The starting design was a nanobody directed at azurin from the Bacteroidota/Chlorobiota group, and it could not be placed on that target with any confidence. All structures and outcomes here were computed rather than measured, with each effect judged by comparing how predicted interfaces scored.

Target sequence: MLLASCGGGGGESKKDSSKDEGMKIEQKTQEKAEKDVPETVEITIEGDDQMKFNMKKIEVYEGQTVKLTLKHVGKMTKKAMGHNWVLLAKGVDKAAFGAEAAGMENGIENDHIPADRSEDIIAHTKLLGGGEETTIEFEAPEAGGYDFMCSFPGHYASMNGKFIVKKP

Starting nanobody: QVQLVESGGGLVQAGGSLRLSCAASGIIFRSYSVAWYRQDPGKQRALVARISTVGRLSYDDSVKGRFTISRDNAKNTVHLQMNSLKPEDTAVYYCNARNFRIQEEYWGQGTQVTVSS

Predicted starting complex, target first:
Amino acid sequence: MLLASCGGGGGESKKDSSKDEGMKIEQKTQEKAEKDVPETVEITIEGDDQMKFNMKKIEVYEGQTVKLTLKHVGKMTKKAMGHNWVLLAKGVDKAAFGAEAAGMENGIENDHIPADRSEDIIAHTKLLGGGEETTIEFEAPEAGGYDFMCSFPGHYASMNGKFIVKKP
Amino acid sequence: QVQLVESGGGLVQAGGSLRLSCAASGIIFRSYSVAWYRQDPGKQRALVARISTVGRLSYDDSVKGRFTISRDNAKNTVHLQMNSLKPEDTAVYYCNARNFRIQEEYWGQGTQVTVSS
């Protein structure tokens, strides 16, 4: 049958025979055991005028330097449709965080980032209006699952996702 | 008041070894990602090796298998064991400590490594 006959590939050319195959398998196995994971990962995420991020899941490796760029690809003003990107610590109640951020006095001026929640935030961008972008750098935290969101009033329910940190 | 003090540089024959050390004071050391960089004349500093706050190790491809970075959080030190040295490893080496959460970064003054053929 097809599978068995392909085992030999006719041992042709192969430029070398021999196959041999066992040796190639061993070499591939050894090469895979030493995988490279880059020190830095670059991520671009977009927010639009429909209150959507263009992705719901970000995957990185523990301890990587993360360069994250947020782009507001809409046209509405910061006051009308502001976007930020906020990465929450494990176990933070996303709805409670969002409600506090929405109710901030001088929210726009302070990027809708509550000053008293600094221990609940791993990283965040400033608040953007349409056509703006910003880049932040941070170290990926311990392996595990984390939530990200936009904390502009009313946005957290539709503008959120998972930030998955894997062990290398 | 923050200080990063390097030591261990010098002149060595090709094939030899050196151990660079960096002692940190004035910071909560465990909260910093620490690294060694090198600088060639006329060029920007380039990363050689990094050990993150969670222990992730990163190496430039040119030094993998020859250099080992380590840290001792109890002594506030970071080290670079440099084995099988080549003339191309000649550079000024800098200790770097960076805390991404509070956006603080510090540099040592550098230590010269010279590898003769």
């Amino acid at each position: 049958m097809l599978l068995a006959s392909c085992g030999g590939g006719g041992g042709e050319s192969k430029k070398d025979s021999s196959k041999d195959e066992g040796m190639k398998i061993e070499q591939k196995t050894q090469e895979k055991a030493e995988k490279d994971v880059p020190e830095t990962v670059e991520i671009t995420i977009e927010g639009d005028d429909q209150m959507k991020f263009n992705m719901k899941k970000i995957e990185v490796y523990e301890g990587q330097t993360v360069k994250l760029t947020l782009k507001h690809v809409g046209k509405m003003t910061k006051k009308a449709m502001g976007h930020n990107w906020v990465l929450l610590a494990k176990g933070v109640d996303k709805a409670a965080f969002g409600a506090e951020a929405a109710g901030m006095e001088n929210g726009i001026e302070n990027d809708h980032i509550p000053a008293d929640r600094s221990e609940d935030i791993i990283a965040h961008t400033k608040l953007l209006g349409g056509g703006e972008e910003t880049t932040i750098e941070f170290e990926a935290p311990e392996a595990g699952g984390y939530d990200f969101m936009c904390s502009f009033p009313g946005h957290y329910a539709s503008m959120n996702g998972k930030f998955i940190v894997k062990k290398p | 008041q923050v200080q990063l003090v390097e030591s261990g540089g010098g002149l060595v024959q090709a094939g030899g070894s050196l151990r660079l050390s960096c002692a940190a004071s004035g910071i909560i050391f465990r909260s910093y990602s620490v690294a060694w960089y090198r600088q060639d004349p006329g060029k920007q500093r380039a990363l050689v090796a990094r050990i993150s706050t969670v222990g992730r190790l990163s190496y430039d491809d040119s030094v993998k298998g020859r250099f080992t970075i380590s840290r001792d959080n109890a002594k506030n030190t970071v080290h670079l064991q440099m084995n099988s040295l080549k003339p191309e490893d000649t550079a000024v080496y800098y200790c770097n400590a960076r805390n991404f959460r509070i956006q603080e970064e510090y540099w040592g003054q550098g230590t010269q490594v010279t590898v003769s053929s």

Residues are numbered sequentially along each chain, not by an antibody scheme. Every mutation was made in the nanobody, on the best sequence so far, called the working design.

## Variant 1: Arg98Tyr

Arg98Tyr exchanged a positive CDR3 side chain, whose partners were unknown, for an aromatic ring. The variant underperformed the starting design in silico. Its placement was also uncertain, so no contact explained the loss.

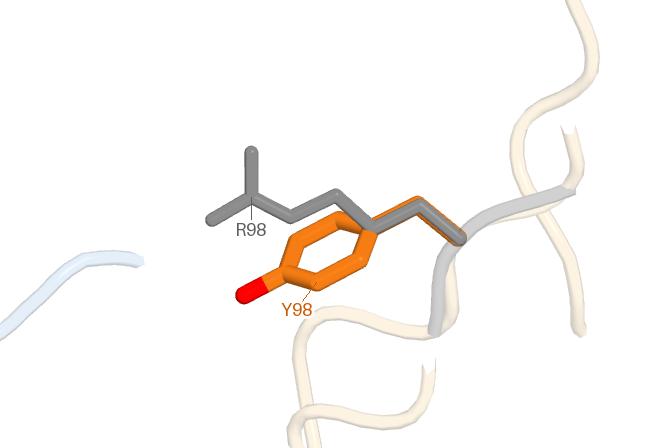
Arg98Tyr, with the old side chain gray and the new one orange; target residues, blue in close-ups, are too distant to appear. The close-ups each come from a single predicted structure, whose polar contacts are dashed; only those that persist from model to model count as bonds in the text.

## Variant 2: Gln103Arg

Gln103Arg added a positive charge further along CDR3, where the glutamine had no assignable contacts. It was inferior by the score, and the nanobody still had no reliable position.

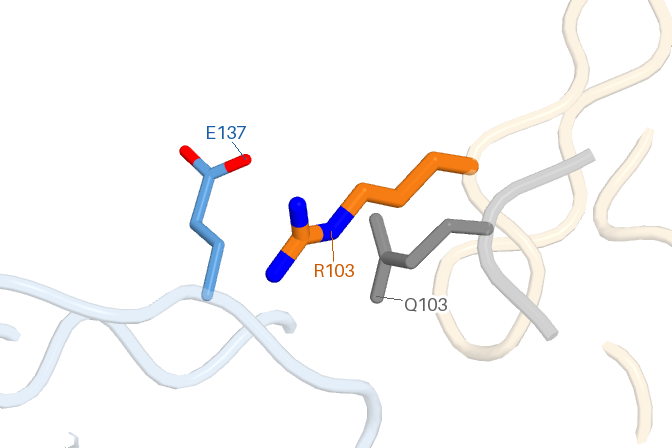
Gln103Arg with target Glu137.

## Variant 3: Arg56Tyr/Phe100His

Arg56Tyr removed a charge from CDR2, while Phe100His made a CDR3 ring smaller and more polar. Neither original residue had a known partner. The pair was predicted to destabilize the complex, and without a dependable structure the cause stayed open.

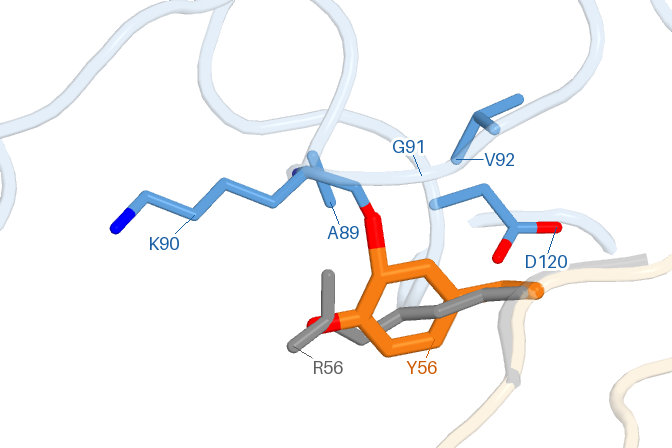
Arg56Tyr with target Ala89, Lys90, Gly91, Val92 and Asp120.

## Variant 4: Val54Gln/Arg98Tyr

Still on the unplaced starting design, Val54Gln put a longer, polar side chain into CDR2 alongside Arg98Tyr. This combination underperformed in silico and gave no trustworthy contacts to interpret.

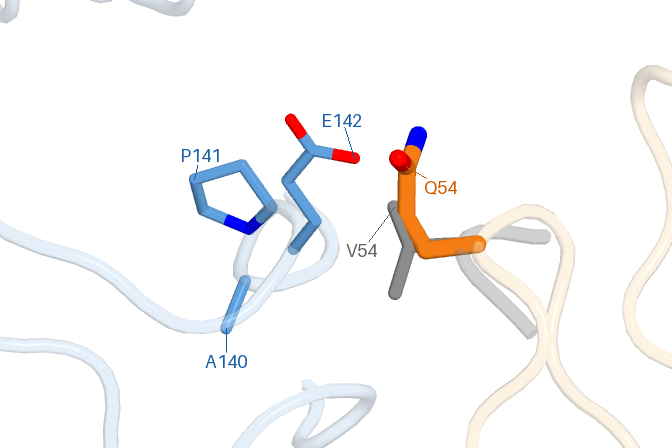
Val54Gln with target Ala140, Pro141 and Glu142.

## Variant 5: Arg98Ser

Arg98Ser replaced the CDR3 arginine, its contacts still undefined, with a small polar residue. By the score, the variant was inferior, and its placement remained unresolved. Since both tyrosine and serine fell short, the arginine's charge or reach may have mattered.

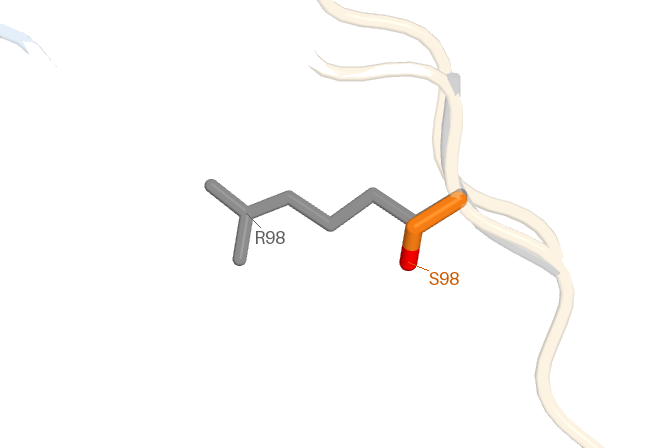
Arg98Ser, with no target residue near enough to draw.

## Variant 6: Ser31Gly/Ser52Ala

Ser31Gly in CDR1 and Ser52Ala in CDR2 each removed a hydroxyl group with no established partner. Together they outperformed the starting design in silico by a wide margin and became the working design.

The nanobody now had a defined position. Its Ala52 rested against target Gly63 and Glu139, while Gly31 made no consistent contact. A methyl group may have suited this spot because burying a hydroxyl is costly unless it finds a hydrogen bond. Glycine may also have let CDR1 change shape, and neither mutation was tested alone.

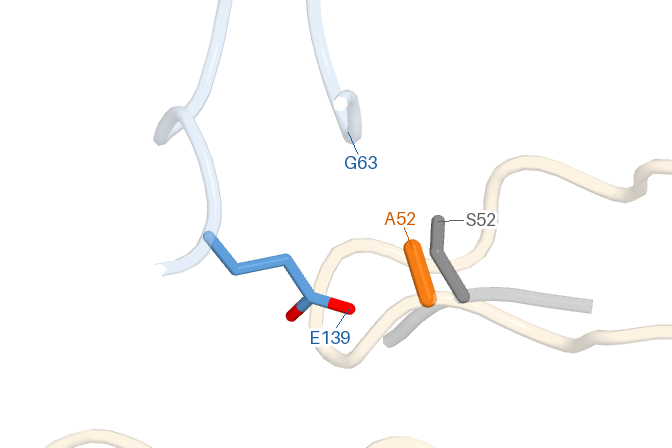
Ser52Ala with target Gly63 and Glu139.

## Variant 7: Ser58Tyr

Ser58Tyr enlarged a CDR2 residue that had hydrogen-bonded to target Glu39. The mutation was predicted to stabilize the complex and was carried forward.

Tyr58 lay against Glu39, as did nanobody Arg50, although nanobody Arg101 lost a hydrogen bond to the backbone of target Ile121. The ring's broad surface probably offered this target loop more than the serine's hydrogen bond had.

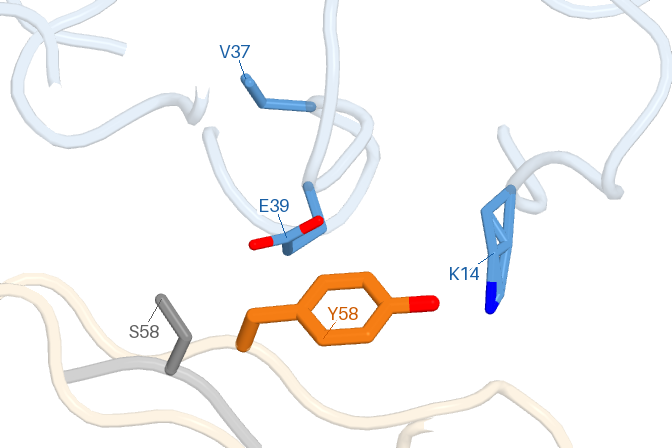
Ser58Tyr with target Lys14, Val37 and Glu39.

## Variant 8: Arg98Ala/Phe100Ser

Arg98Ala/Phe100Ser shortened two CDR3 side chains. Arg98 had formed a salt bridge with target Glu137, and Phe100 had covered target strand residues Thr65, Glu137, Phe138 and Glu139. The variant was far inferior by the score.

Ala98 had no lasting contact, while Ser100 touched Phe138 and hydrogen-bonded to the Glu139 backbone. The nanobody shifted, and its Ser33 lost a hydrogen bond to Glu139. Its Arg50 gained a salt bridge to Glu139 and a hydrogen bond to the target's Gly63 backbone. These new polar contacts apparently could not replace the original charge pairing and nonpolar cover.

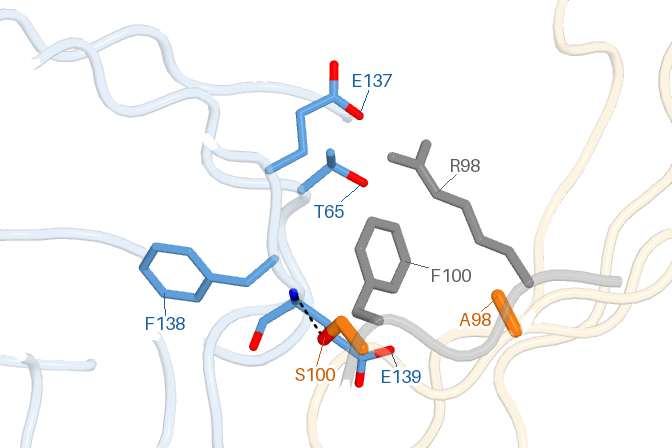
Arg98Ala/Phe100Ser with target Thr65, Glu137, Phe138 and Glu139.

## Variant 9: Tyr58Asn

Tyr58Asn swapped the ring lying against target Glu39 for a small amide. It underperformed the working design in silico. In a shifted pose, Asn58 both touched Glu39 and hydrogen-bonded to it. As with serine, a hydrogen bond here seemed to be worth less than a large ring.

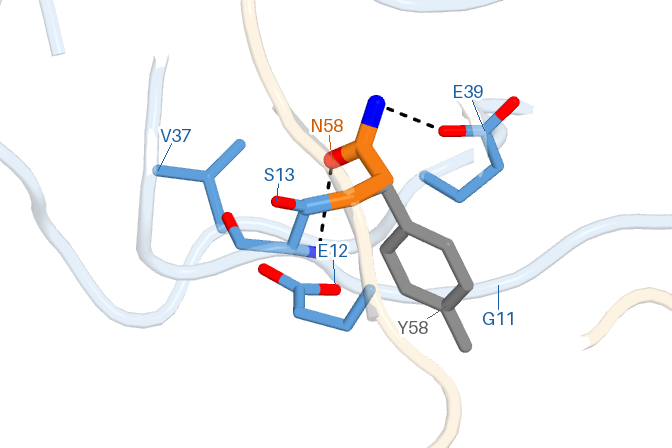
Tyr58Asn with target Gly11, Glu12, Ser13, Val37 and Glu39.

## Variant 10: Thr53Arg/Phe100Ile

Thr53Arg replaced a CDR2 residue that had hydrogen-bonded to target Glu139 through both backbone and side chain. Phe100Ile put a branched aliphatic residue where the ring had covered the target's strands. The pair was predicted to destabilize the complex severely.

The nanobody could no longer be placed reliably. Arginine may have been too long to reproduce the threonine's close bonding, or isoleucine may have fitted poorly, but the two effects could not be separated.

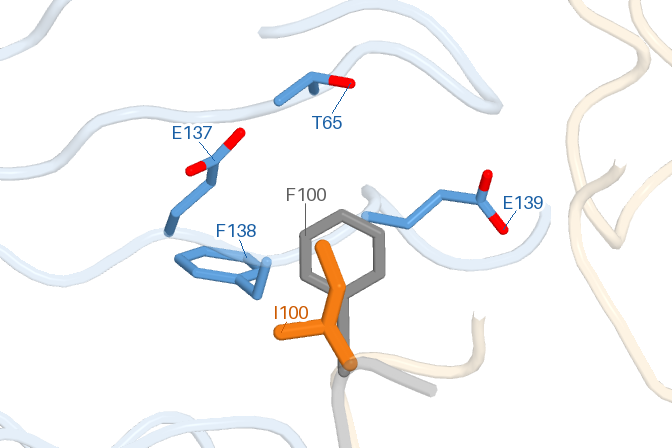
Phe100Ile with target Thr65, Glu137, Phe138 and Glu139.

## Variant 11: Val54Arg

Val54Arg introduced a positive charge where the CDR2 valine had touched target Glu62. The variant underperformed badly in silico.

Arg54 lay against target Glu142 instead, without a salt bridge. The nanobody moved, bringing its Tyr58 to target Gly63 and the Gln64 backbone and breaking the bond from its Ser33 to target Glu139. The site probably favored a compact residue, even with acidic neighbors on offer.

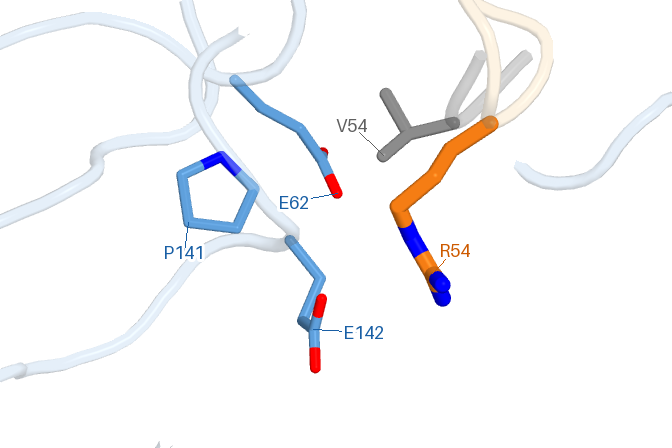
Val54Arg with target Glu62, Pro141 and Glu142.

## Variant 12: Arg98Tyr

Arg98Tyr returned, this time in a design where the arginine was paired with target Glu137. It proved far inferior by the score. Tyr98 found no steady partner and the pose changed. This single mutation pointed to the salt bridge, which a neutral ring cannot form, as an important anchor.

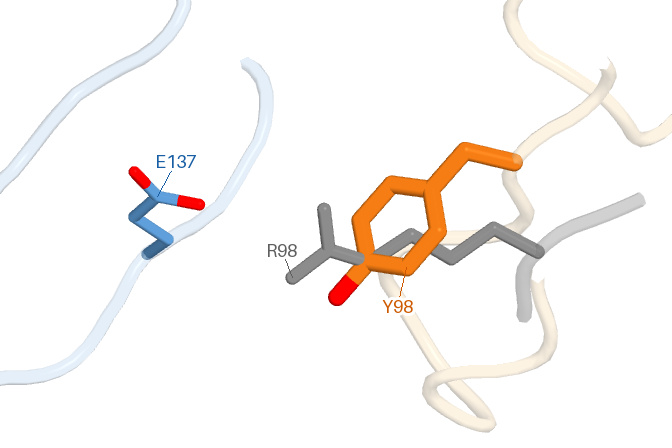
Arg98Tyr with target Glu137.

## Variant 13: Arg30Lys/Tyr58Ser

Arg30Lys conserved the charge of a CDR1 residue with no persistent target contact, and Tyr58Ser removed the ring resting on target Glu39. The combination was predicted to destabilize the complex.

The nanobody shifted, with Lys30 unengaged and Ser58 again hydrogen-bonded to Glu39. Losing the ring was the likelier cause, since variant 7 had compared serine and tyrosine directly.

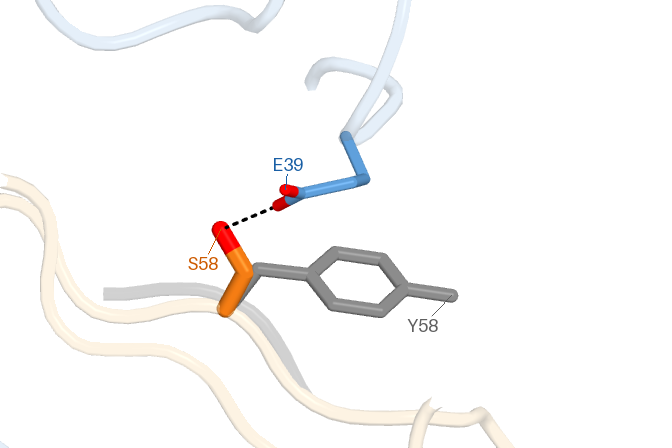
Tyr58Ser with target Glu39.

## Variant 14: Phe100Leu

Phe100Leu placed a smaller hydrophobic residue where the CDR3 ring had met target Thr65, Glu137, Phe138 and Glu139. The variant was superior by the score and became the working design.

Leu100 stayed against Glu137 and Phe138 as the pose adjusted. Nanobody Arg98 gained a salt bridge to target Glu39 and a hydrogen bond to Thr65, and nanobody Val54 reached target Glu142. The nanobody gave up Ser33's bond to Glu139 and Arg50's packing against Glu39. Leucine may have preserved nonpolar cover while making room for Arg98. Serine and isoleucine had been tried here only alongside other mutations, so neither offered a clean comparison.

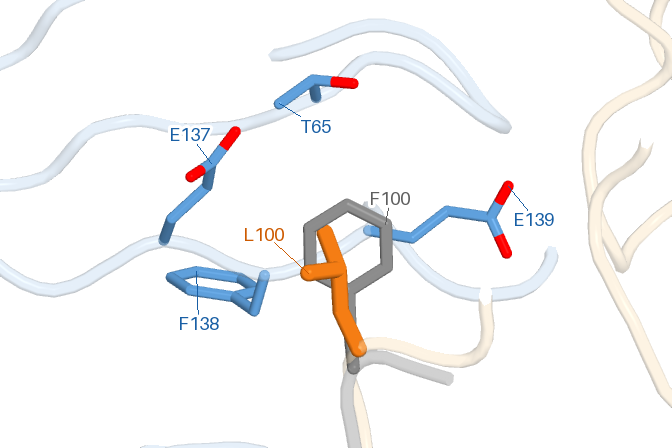
Phe100Leu with target Thr65, Glu137, Phe138 and Glu139.

## Variant 15: Arg56Phe/Arg98Asn

Arg56Phe/Arg98Asn removed two positive charges. In CDR2, Arg56 had hydrogen-bonded to the backbone of target Val37 and leaned on target Pro168, while Arg98 had linked target Glu39, Thr65 and Glu137. The variant was predicted to destabilize the complex greatly.

No credible pose remained. Phenylalanine's side chain cannot donate that hydrogen bond, and asparagine is short and neutral, so either mutation could have contributed.

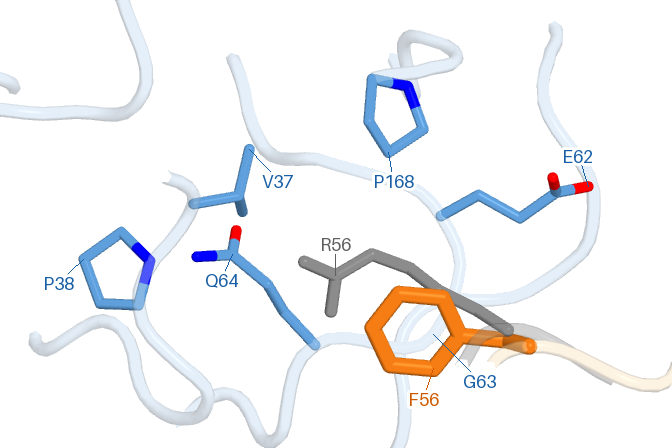
Arg56Phe with target Val37, Pro38, Glu62, Gly63, Gln64 and Pro168.

## Variant 16: Arg30Ser

Arg30Ser trimmed the CDR1 arginine that had no regular partner on the target. The variant was about level by the score and was not kept. The pose shifted, but Ser30 was equally unengaged, suggesting that this side chain contributed little.

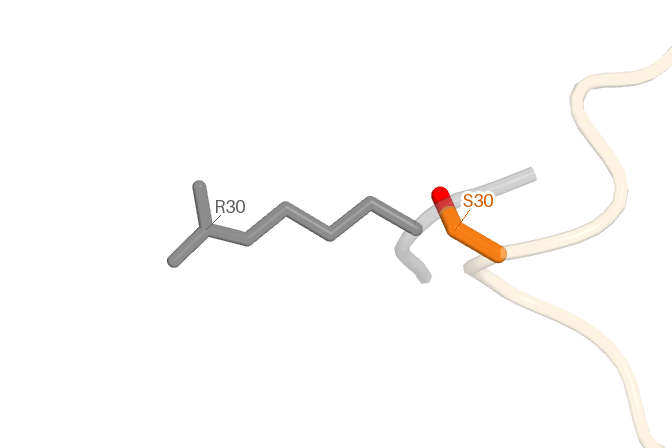
Arg30Ser, with no target residue close enough to show.

## Variant 17: Arg30Ser/Glu104Ala

Arg30Ser was next paired with Glu104Ala, which removed a negative charge from CDR3. Neither original residue had touched the target consistently. The variant performed about the same in silico, leaving the working design unchanged.

Neither new residue made a stable contact, and nanobody Val54 slipped away from target Glu142 as the pose moved. That particular contact thus appeared dispensable.

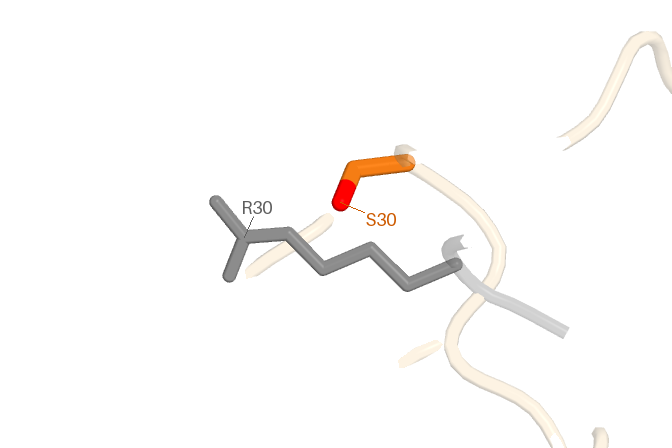
Arg30Ser in the double mutant, with no target residue within drawing range.

## The final design

The best design was variant 14, carrying Ser31Gly/Ser52Ala/Ser58Tyr/Phe100Leu. It far outperformed the starting design in silico, although its predicted interface was only moderately confident.

Final nanobody: QVQLVESGGGLVQAGGSLRLSCAASGIIFRGYSVAWYRQDPGKQRALVARIATVGRLYYDDSVKGRFTISRDNAKNTVHLQMNSLKPEDTAVYYCNARNLRIQEEYWGQGTQVTVSS

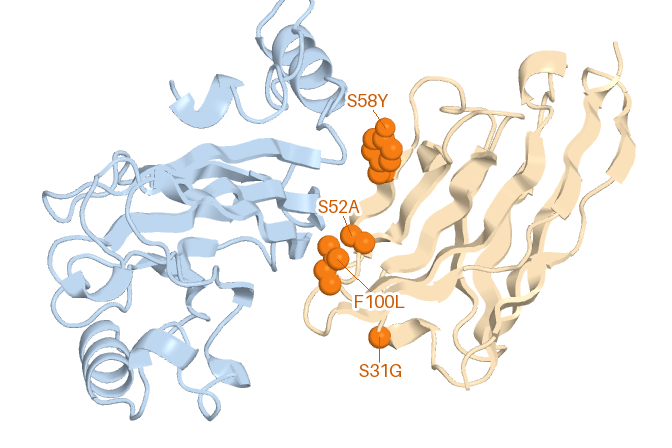
The final complex, with the target pale blue, the nanobody pale orange and the side chains that differ from the start as orange spheres.

## What the target favored

The predictions favored a binder that met an acidic patch of strands and loops with well-placed arginines from CDR2 and CDR3. Nanobody Arg98 had the strongest support, pairing with target Glu39 and Glu137 and hydrogen-bonding to Thr65. Among the nanobody's other arginines, Arg50 also paired with Glu39, Arg56 bonded to the target backbone at Val37, and Arg101 did so at Glu119 and Ile121.

Around those charges, the predictions favored side chains of the appropriate size. On the nanobody, these were a small Ala52 against target Gly63, a short Thr53 hydrogen-bonded to target Glu139, and a compact Val54 beside target Glu62 and Pro141. An aromatic Tyr58 joined framework Leu47 against target Glu39, and a medium-sized hydrophobic Leu100 covered target Glu137 and Phe138. Single mutations supported the choices at positions 54, 58 and 100, whereas 52 and 53 changed only in pairs. Nanobody positions 30 and 104 appeared tolerant.

The predictions argued against neutralizing Arg98, trading Tyr58 for a small polar residue, or putting arginine at position 54 simply because glutamates lay nearby. Positive charge seemed to help where it could reach a partner without disturbing the surrounding fit.